# Designing a Helical Binder against an Acid-Rimmed Strand Surface

The target was a STAS/SEC14 domain-containing protein from Actinomycetes. The site posed a mixed chemical problem: exposed strands offered greasy and aromatic side chains, while acidic residues were scattered around them. A binder therefore had to bury nonpolar surface and also answer negative charge. The binder was an 81-residue minibinder that met the target with two helices. Structures and outcomes alike came from computation; nothing here was measured at the bench.

Target sequence: MIEVVSTPDGLVSVWASGKVEKHEWEQVTDSVNGAMSQHGQVSLYADLSDLESMSPGAILEDVRFSLKSLTDLNRLGRVAVVTDSTLTEKATAASSRVFSDLDAKVFGQDEAAEARRWVQLERTEGL

Starting binder sequence: SSSEREELEREIRRLERRLAMYARAVDFLADSVARLKASPDAGSPENQAAIAYLERMIDRAEPEMVEVERRIRELEERLGS

Predicted starting complex, target first:
């Protein structure tokens, strides 16, 4: 199950639980593409802490694969991913590999407020 | 009975995770509403429409959370029997 919300400040927010099919990830990319048509930069906040039976690396690769469908990756600002707090170190390590071309950061579920603040900052120019 | 108990416990944990996710989502949306209301542009038609939309999303989530809580209590009673 996935819930996607777009706000007028250029933030797309996602909450996912259980099992999420690859076509359900399309809701995320559709919302980001729609928001990009309205804003100069769009950031993504994804709370994935309730996904079933997935390794941190597999979760992040599914997200990264979905982002390949974006019409203009240069307008993608920050990406914050919230995971199960017990998996944060492994997810952070995987994010360096999987998101090497993005301004992305992983947070534990007890750090959701910090993730909210971080994702709303201006995109770091990661050239 | 042992298998049934394990199934009930798994279902309770699943519902608790879902409830926690809804609570984080509501908190996030409420924070967004507060930020829009505090903005110098709060009175603009665009921001007022966004505030109304976000408040409707919060309102939709609240009865879902109540139902999840009710279901958890029901399953906990079955475990305690």

The target's Val5, Leu11, Trp15 and Tyr45 formed the nonpolar part of the site, with Pro8 at one edge. Glu3, Asp47, Asp50, Glu52 and Asp84 supplied negative charge, and Arg116 was a positive exception. In the starting model, the binder's helix 1 placed Phe28 among the aromatics, Arg17 near Asp50 and Arg24 near Asp47. Helix 2 added Ala50 against Pro8 and Leu54 against Thr7. Each trial below altered the working design, meaning the best one so far.

## 1. Trial 1: Arg18Gln, Ala25Tyr, Arg35Asp

All three mutations lay on helix 1. Arg18 made only slight contact with the target's Ser17 and Asp50, Ala25 sat against Trp15, and Arg35 formed a salt bridge with Asp9. Once this triple variant was adopted, the binder was predicted to bind the target far more loosely, so the starting design was kept. The model gave no reliable placement for the new side chains. Arg35Asp put an acid where a base had faced Asp9, which probably hurt, but the trial could not separate the three changes.

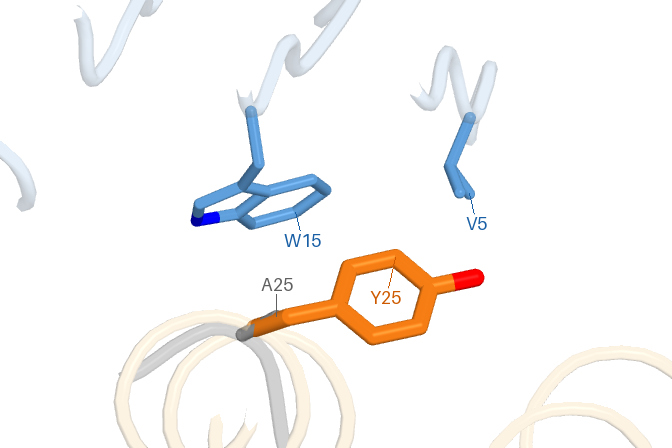
Close-up of Ala25Tyr laid onto the earlier design's pose, with the old side chain in gray, the new one in orange and the target's Val5 and Trp15 in blue. The close-ups each come from a single predicted structure, whose polar contacts are dashed; the description keeps to bonds found in a majority of the models.

## 2. Trial 2: Arg17Tyr

Arg17, on helix 1, formed a salt bridge with the target's Asp50. When Arg17Tyr was modeled, the complex with the target was strongly destabilized, and the mutation was dropped. No trustworthy pose emerged, so there were no new contacts to read. The likely reason was charge: tyrosine is neutral and could not replace arginine's attraction to an acid.

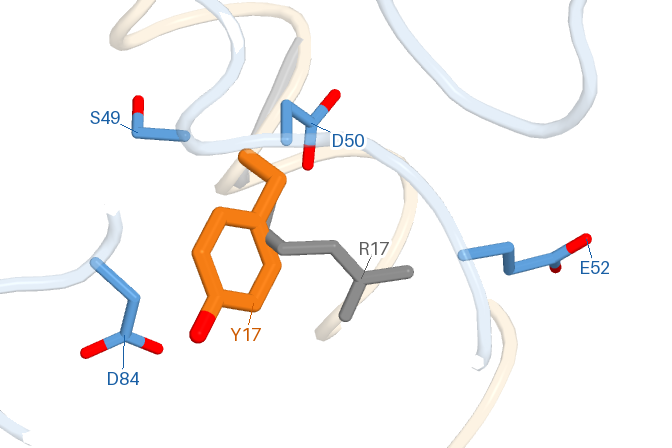
Close-up of Arg17Tyr laid onto the earlier design's pose, with the target's Ser49, Asp50, Glu52 and Asp84.

## 3. Trial 3: Tyr22Phe, Leu29Gln, Ala50Ser

Tyr22 and Leu29 were on helix 1, the first grazing the target's Met1 and the second resting on Val5. Ala50, on helix 2, lay against Pro8. In simulations of the complex, this variant was predicted to bind about as favorably as the working design, which stayed in place. Phe22 now touched Met1 and Glu3, while Gln29 and Ser50 kept their predecessors' contacts. That retained packing may explain the tie, though offsetting effects within the trio could not be excluded.

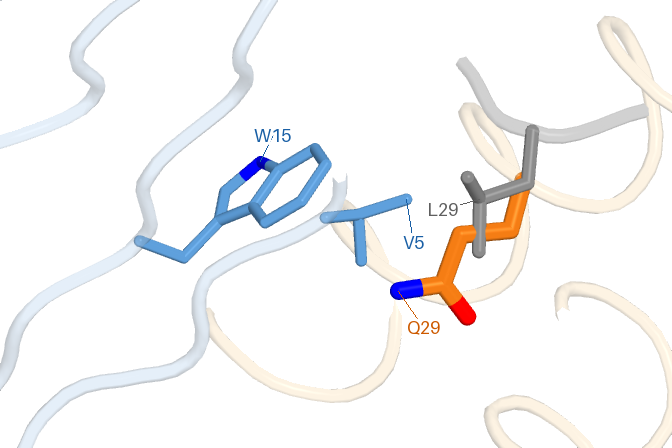
Close-up of Leu29Gln, with the target's Val5 and Trp15.

## 4. Trial 4: Arg35Asn

Arg35, on helix 1, again started from its salt bridge with the target's Asp9. Arg35Asn was predicted to make binding much stronger, and it was carried forward. Asn35 itself had no steady contact with the target. Elsewhere, the binder's Met21 reached Met1, and Tyr22 packed on Glu3 and hydrogen-bonded to it; Phe28 lost Leu11, and Leu54 lost Thr7. The contacts did not explain so large a gain. They showed only that the bridge to Asp9 was not needed in the model.

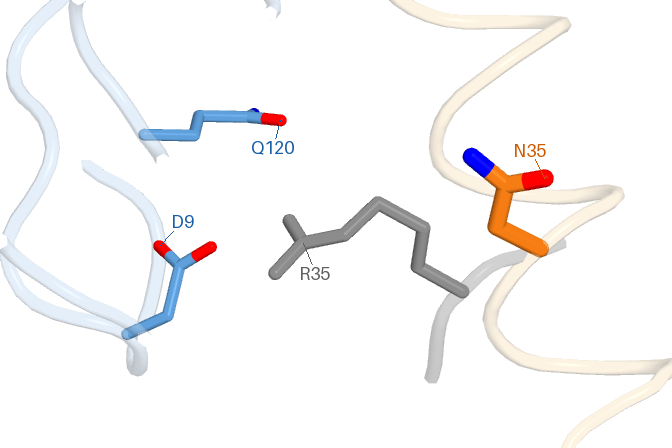
Close-up of Arg35Asn, with the target's Asp9 and Gln120.

## 5. Trial 5: Ala20Gly, Ala25Leu, Tyr53Met

Ala20 and Ala25 were on helix 1, the former just brushing the target's Asp50 and the latter packed against Trp15. Tyr53, on helix 2, packed on Val5. The triple variant was a drop: it was predicted to bind the target far worse. Leu25 added contact with Glu3 while keeping Trp15, but Met53 held Val5 only weakly, Gly20 touched nothing steadily, and Tyr22's hydrogen bond to Glu3 disappeared. Weaker packing at position 53 may have contributed, as may glycine's tendency to loosen a helix.

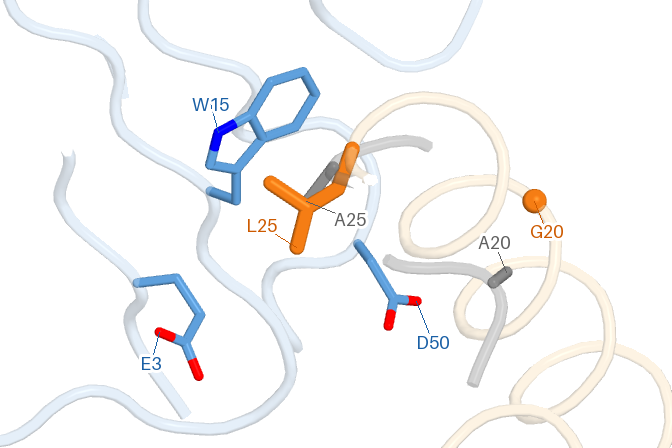
Close-up of Ala25Leu and Ala20Gly, with the target's Glu3, Trp15 and Asp50.

## 6. Trial 6: Arg18Lys, Ala25Val, Tyr53Phe

The working design's Arg18, on helix 1, now lay against the target's Met1. Ala25 still met Trp15, and Tyr53 on helix 2 still met Val5. For predicted binding, this variant vs. the working design gave a large advantage to the working design, which was retained. The binder could not be placed with confidence, leaving no contacts to interpret. Arg18Lys preserved positive charge and Tyr53Phe preserved an aromatic ring, so simple loss of either property did not account for the result.

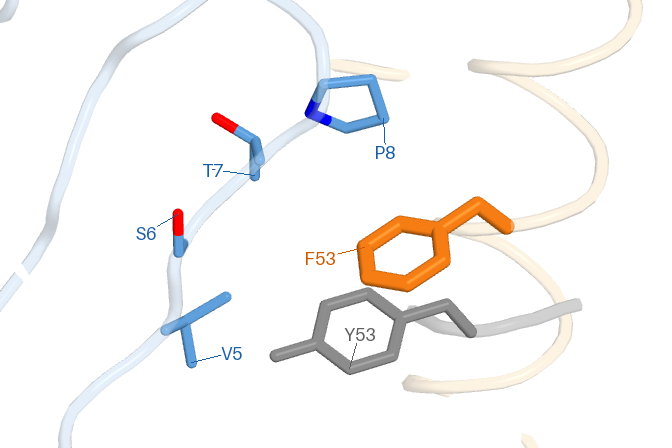
Close-up of Tyr53Phe, with the target's Val5, Ser6, Thr7 and Pro8.

## 7. Trial 7: Tyr22Lys, Ala25Lys, Tyr53Leu

On helix 1, Tyr22 packed on the target's Met1 and Glu3 and hydrogen-bonded to Glu3, while Ala25 packed on Trp15. On helix 2, Tyr53 packed on Val5. Once this triple variant was adopted, the binder was predicted to bind the target more tightly, a plain gain, and it became the working design. Lys25 kept Trp15 and added a salt bridge with Glu3; Leu53 kept Val5; Lys22 had no steady contact. Arg18 also gained a salt bridge with Asp50. Opposite charges probably helped, but the credit belonged to the trio.

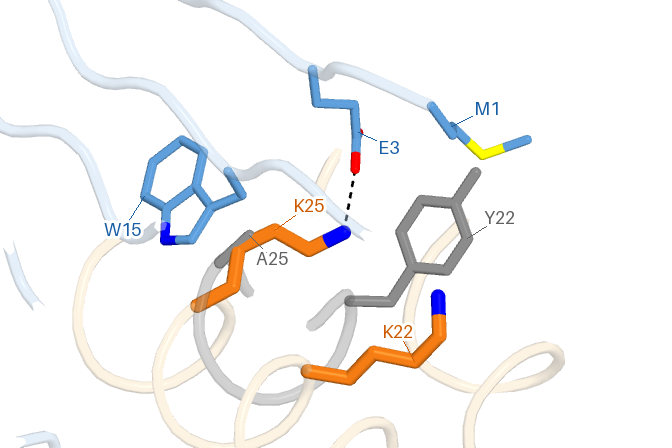
Close-up of Ala25Lys and Tyr22Lys, with the target's Met1, Glu3 and Trp15.

## 8. Trial 8: Arg17Tyr, Lys25Arg, Phe28Tyr

These helix 1 residues did different jobs. Arg17 lightly touched the target's Asp50 and Asp84, and Lys25 packed on Glu3 and Trp15 with a salt bridge to Glu3. Phe28 packed on Ser13, Trp15, Tyr45 and Arg116, with its backbone hydrogen-bonded to Arg116. When the three mutations were modeled together, the complex was predicted to be severely destabilized, so all were set aside. The new pose was too uncertain to read. Arg17Tyr had failed alone earlier, making the loss of its charge a reasonable suspect.

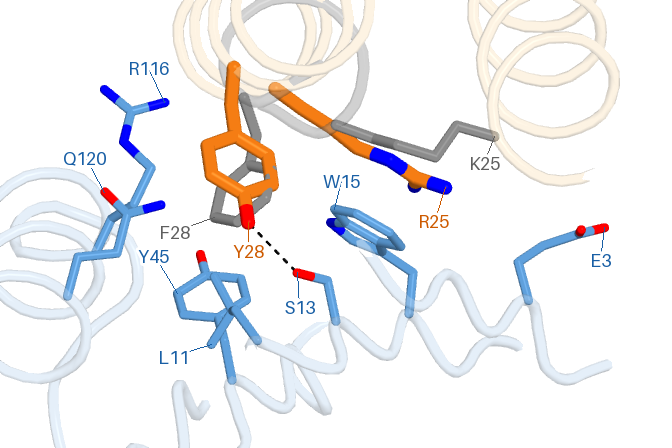
Close-up of Phe28Tyr and Lys25Arg, with the target's Glu3, Leu11, Ser13, Trp15, Tyr45, Arg116 and Gln120.

## 9. Trial 9: Lys25His, Phe28Gln, Leu54Arg

Lys25 and Phe28, on helix 1, had the same contacts as before the previous trial. Leu54, on helix 2, packed on the target's Val5 and Thr7. In simulations of the complex, this variant was predicted to bind far less favorably than the working design, which remained unchanged. The model found no dependable arrangement. Phe28Gln and Leu54Arg both put polar groups where nonpolar ones had packed, a probable cost that could not be divided among the three mutations.

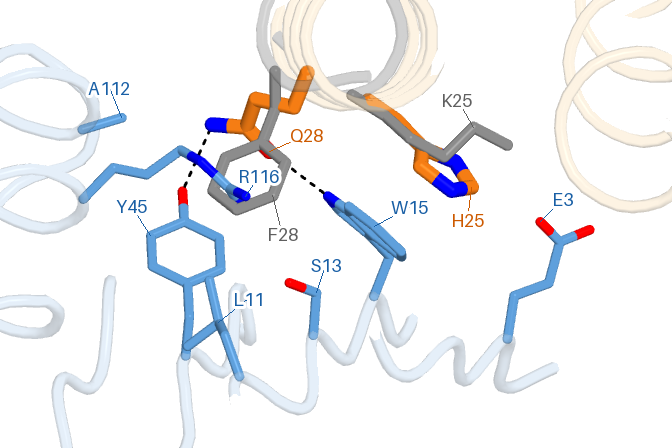
Close-up of Phe28Gln and Lys25His, with the target's Glu3, Leu11, Ser13, Trp15, Tyr45, Ala112 and Arg116.

## 10. Trial 10: Arg18Tyr, Ala50Lys, Leu53Phe

Arg18, on helix 1, held a salt bridge with the target's Asp50. On helix 2, Ala50 rested on Pro8 and Leu53 on Val5. The combined mutations were predicted to make binding much weaker, and they were discarded. The binder moved in the model: Tyr18 packed on Met1 and hydrogen-bonded to Glu3, Lys50 merely grazed Asp9, and Phe53 spread over Val5, Thr7 and Pro8. Lys22 gained a salt bridge with Glu3, but Phe28 lost its backbone bond to Arg116. Larger side chains on helix 2 may have forced the shift.

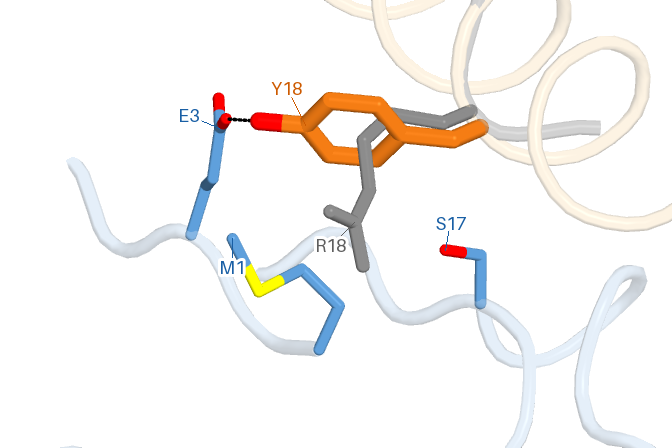
Close-up of Arg18Tyr, with the old binder laid onto the new pose and the target's Met1, Glu3 and Ser17.

## 11. Trial 11: Arg24Ser, Phe28Trp, Asp31Glu

All three sites were on helix 1. Arg24 bridged to the target's Asp47, hydrogen-bonded to Ser49 and packed on Gln109. Phe28 sat among Ser13, Trp15, Tyr45 and Arg116, while Asp31 brushed Arg116. This variant was a drop, predicted to bind the target worse by a plain margin. Ser24 hardly met Tyr45 and Ala112; Trp28 reached Leu11 and Gln120 but lost Tyr45; Glu31 had no steady contact. Arg17 gained a salt bridge with Asp84. Loss of Arg24's charge probably counted against the trio.

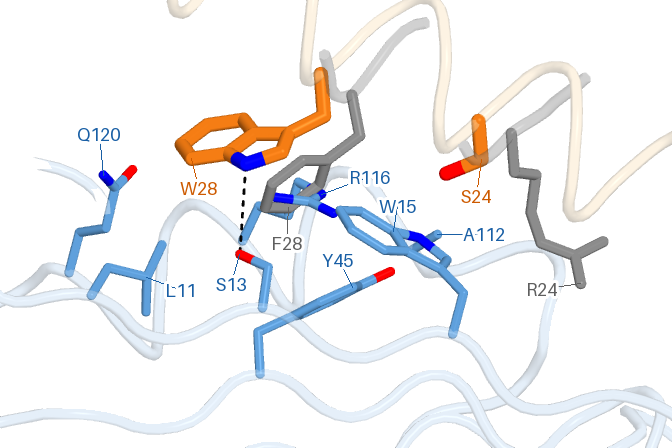
Close-up of Phe28Trp and Arg24Ser, with the target's Leu11, Ser13, Trp15, Tyr45, Ala112, Arg116 and Gln120.

## 12. Trial 12: Glu46Lys

Glu46, on helix 2, only skimmed the target's Pro8. For predicted binding, Glu46Lys vs. the working design was close to a tie, and the mutation was not carried forward. Lys46 packed more fully on Pro8. Proline carries no charge, which may be why reversing the charge here mattered little.

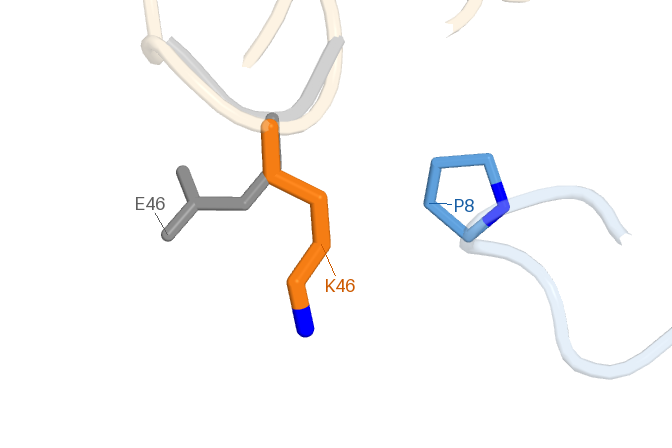
Close-up of Glu46Lys, with the target's Pro8.

## 13. Trial 13: Met57Glu

Met57, on helix 2, packed on the target's Val5. Once Met57Glu was adopted, the binder was predicted to bind the target more loosely, a plain loss, and methionine was restored. Glu57 still touched Val5, but Leu53 lost that residue, Leu29 lost Trp15, and Arg18 lost its bridge to Asp50. A charged side chain was probably a poor match for a nonpolar valine.

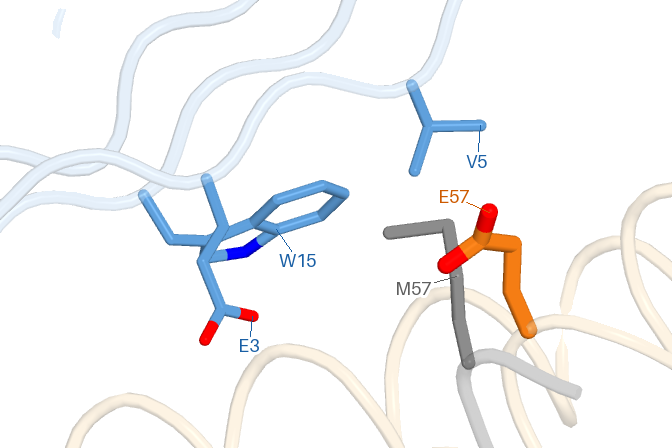
Close-up of Met57Glu, with the target's Glu3, Val5 and Trp15.

## 14. Trial 14: Arg18His, Lys25Val, Asp31Tyr

On helix 1, Arg18 bridged to the target's Asp50, Lys25 bridged to Glu3 and packed on Trp15, and Asp31 brushed Arg116. When these mutations were modeled together, the complex was predicted to be greatly destabilized, and the working design stood. His18 moved to Met1 and Ser17, Val25 kept only the packing on Glu3 and Trp15, and Tyr31 found no steady partner. Arg24 gained a bridge to Asp50, but Phe28 lost Tyr45. The loss of two salt bridges probably contributed.

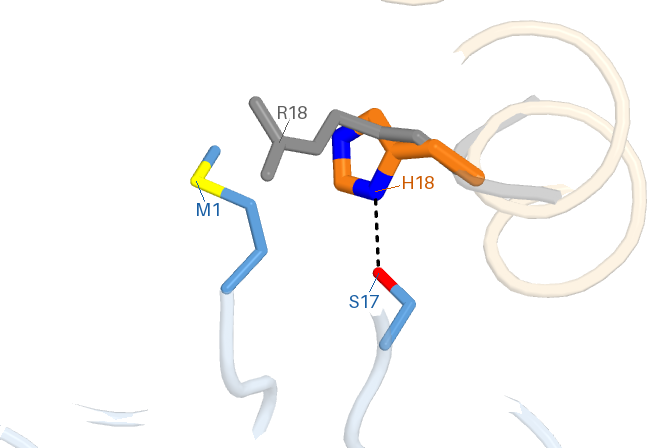
Close-up of Arg18His, with the old binder laid onto the new pose and the target's Met1 and Ser17.

## 15. Trial 15: Ala20Arg

Ala20, on helix 1, had no steady contact with the target. In simulations of the complex, Ala20Arg was predicted to bind about as favorably as the working design, and alanine was kept. Arg20 just reached Gln109. Arg14 gained a salt bridge with Glu52, and Arg17 gained one with Asp50, yet these brought no predicted benefit. The contacts did not show why.

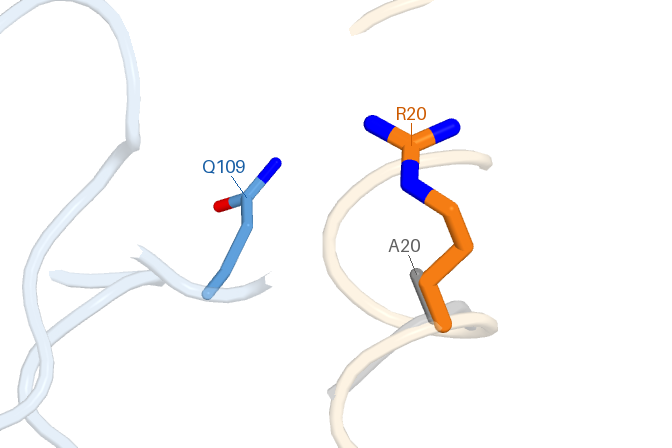
Close-up of Ala20Arg, with the target's Gln109.

## 16. Trial 16: Phe28Tyr

Phe28, on helix 1, packed on the target's Ser13, Trp15, Tyr45 and Arg116, and its backbone hydrogen-bonded to Arg116. Phe28Tyr was predicted to make binding essentially no different, so phenylalanine stayed. Tyr28 kept all four packing partners and gained a hydrogen bond to Ser13, while the backbone bond to Arg116 was lost. Keeping the aromatic ring probably preserved most of what mattered.

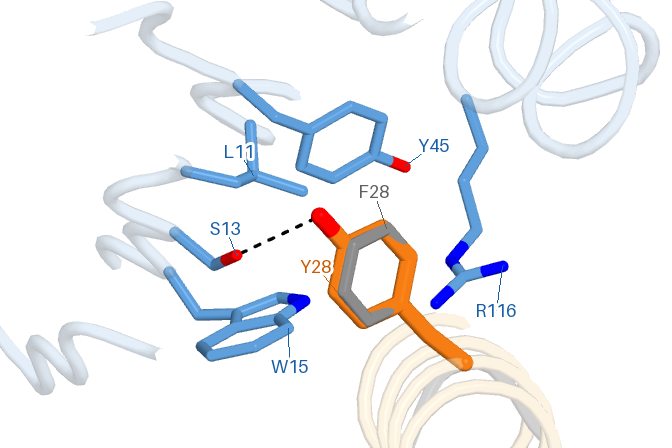
Close-up of Phe28Tyr, with the target's Leu11, Ser13, Trp15, Tyr45 and Arg116.

## The final design

The best design overall was the one adopted in Trial 7. It carried Tyr22Lys, Ala25Lys, Arg35Asn and Tyr53Leu, and was predicted to bind far better than the starting design.

Final binder sequence: SSSEREELEREIRRLERRLAMKARKVDFLADSVANLKASPDAGSPENQAAIALLERMIDRAEPEMVEVERRIRELEERLGS

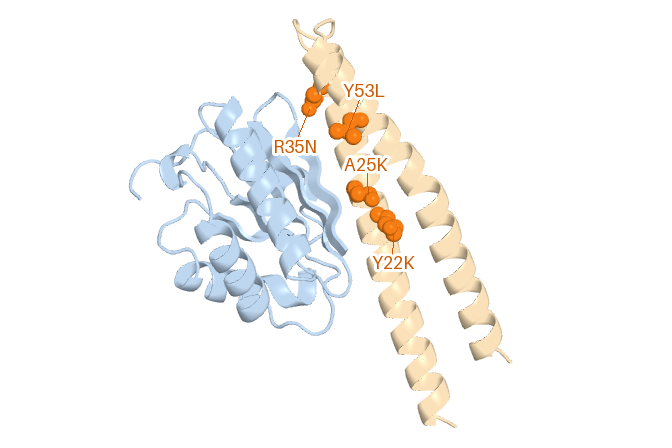
The whole final complex, with the target in pale blue, the binder in pale orange and the side chains that differ from the start as orange spheres.

## What this target wants from a binder

The predictions favored an aromatic ring at binder position 28, set among the target's Trp15, Tyr45 and Arg116. Phenylalanine and tyrosine scored alike there; tryptophan and glutamine appeared only in losing combinations. On helix 2, they favored nonpolar side chains facing Val5. Met57 had the clearest support, since glutamate there lost on its own. Leu53 and Leu54 fit the same pattern, but were tested only in groups.

Around that core, positive charge suited the target's acids. Arg17 had the firmest support, because tyrosine failed there alone. Arg24 opposite Asp47, Lys25 opposite Glu3 and Arg18 opposite Asp50 were plausible partners, though each was tested only alongside other changes. More charge was not automatically better: Ala20Arg brought new salt bridges without a predicted gain, and replacing Arg35 with asparagine helped greatly despite losing one.

The predictions advised against removing Arg17's charge or placing an acid against Val5. They also urged caution with bulk at position 50, where lysine appeared in a losing trio while serine was tolerated in a tied one. Positions 20 and 46 accepted a charged residue with little effect, so they offered room for change but little expected benefit.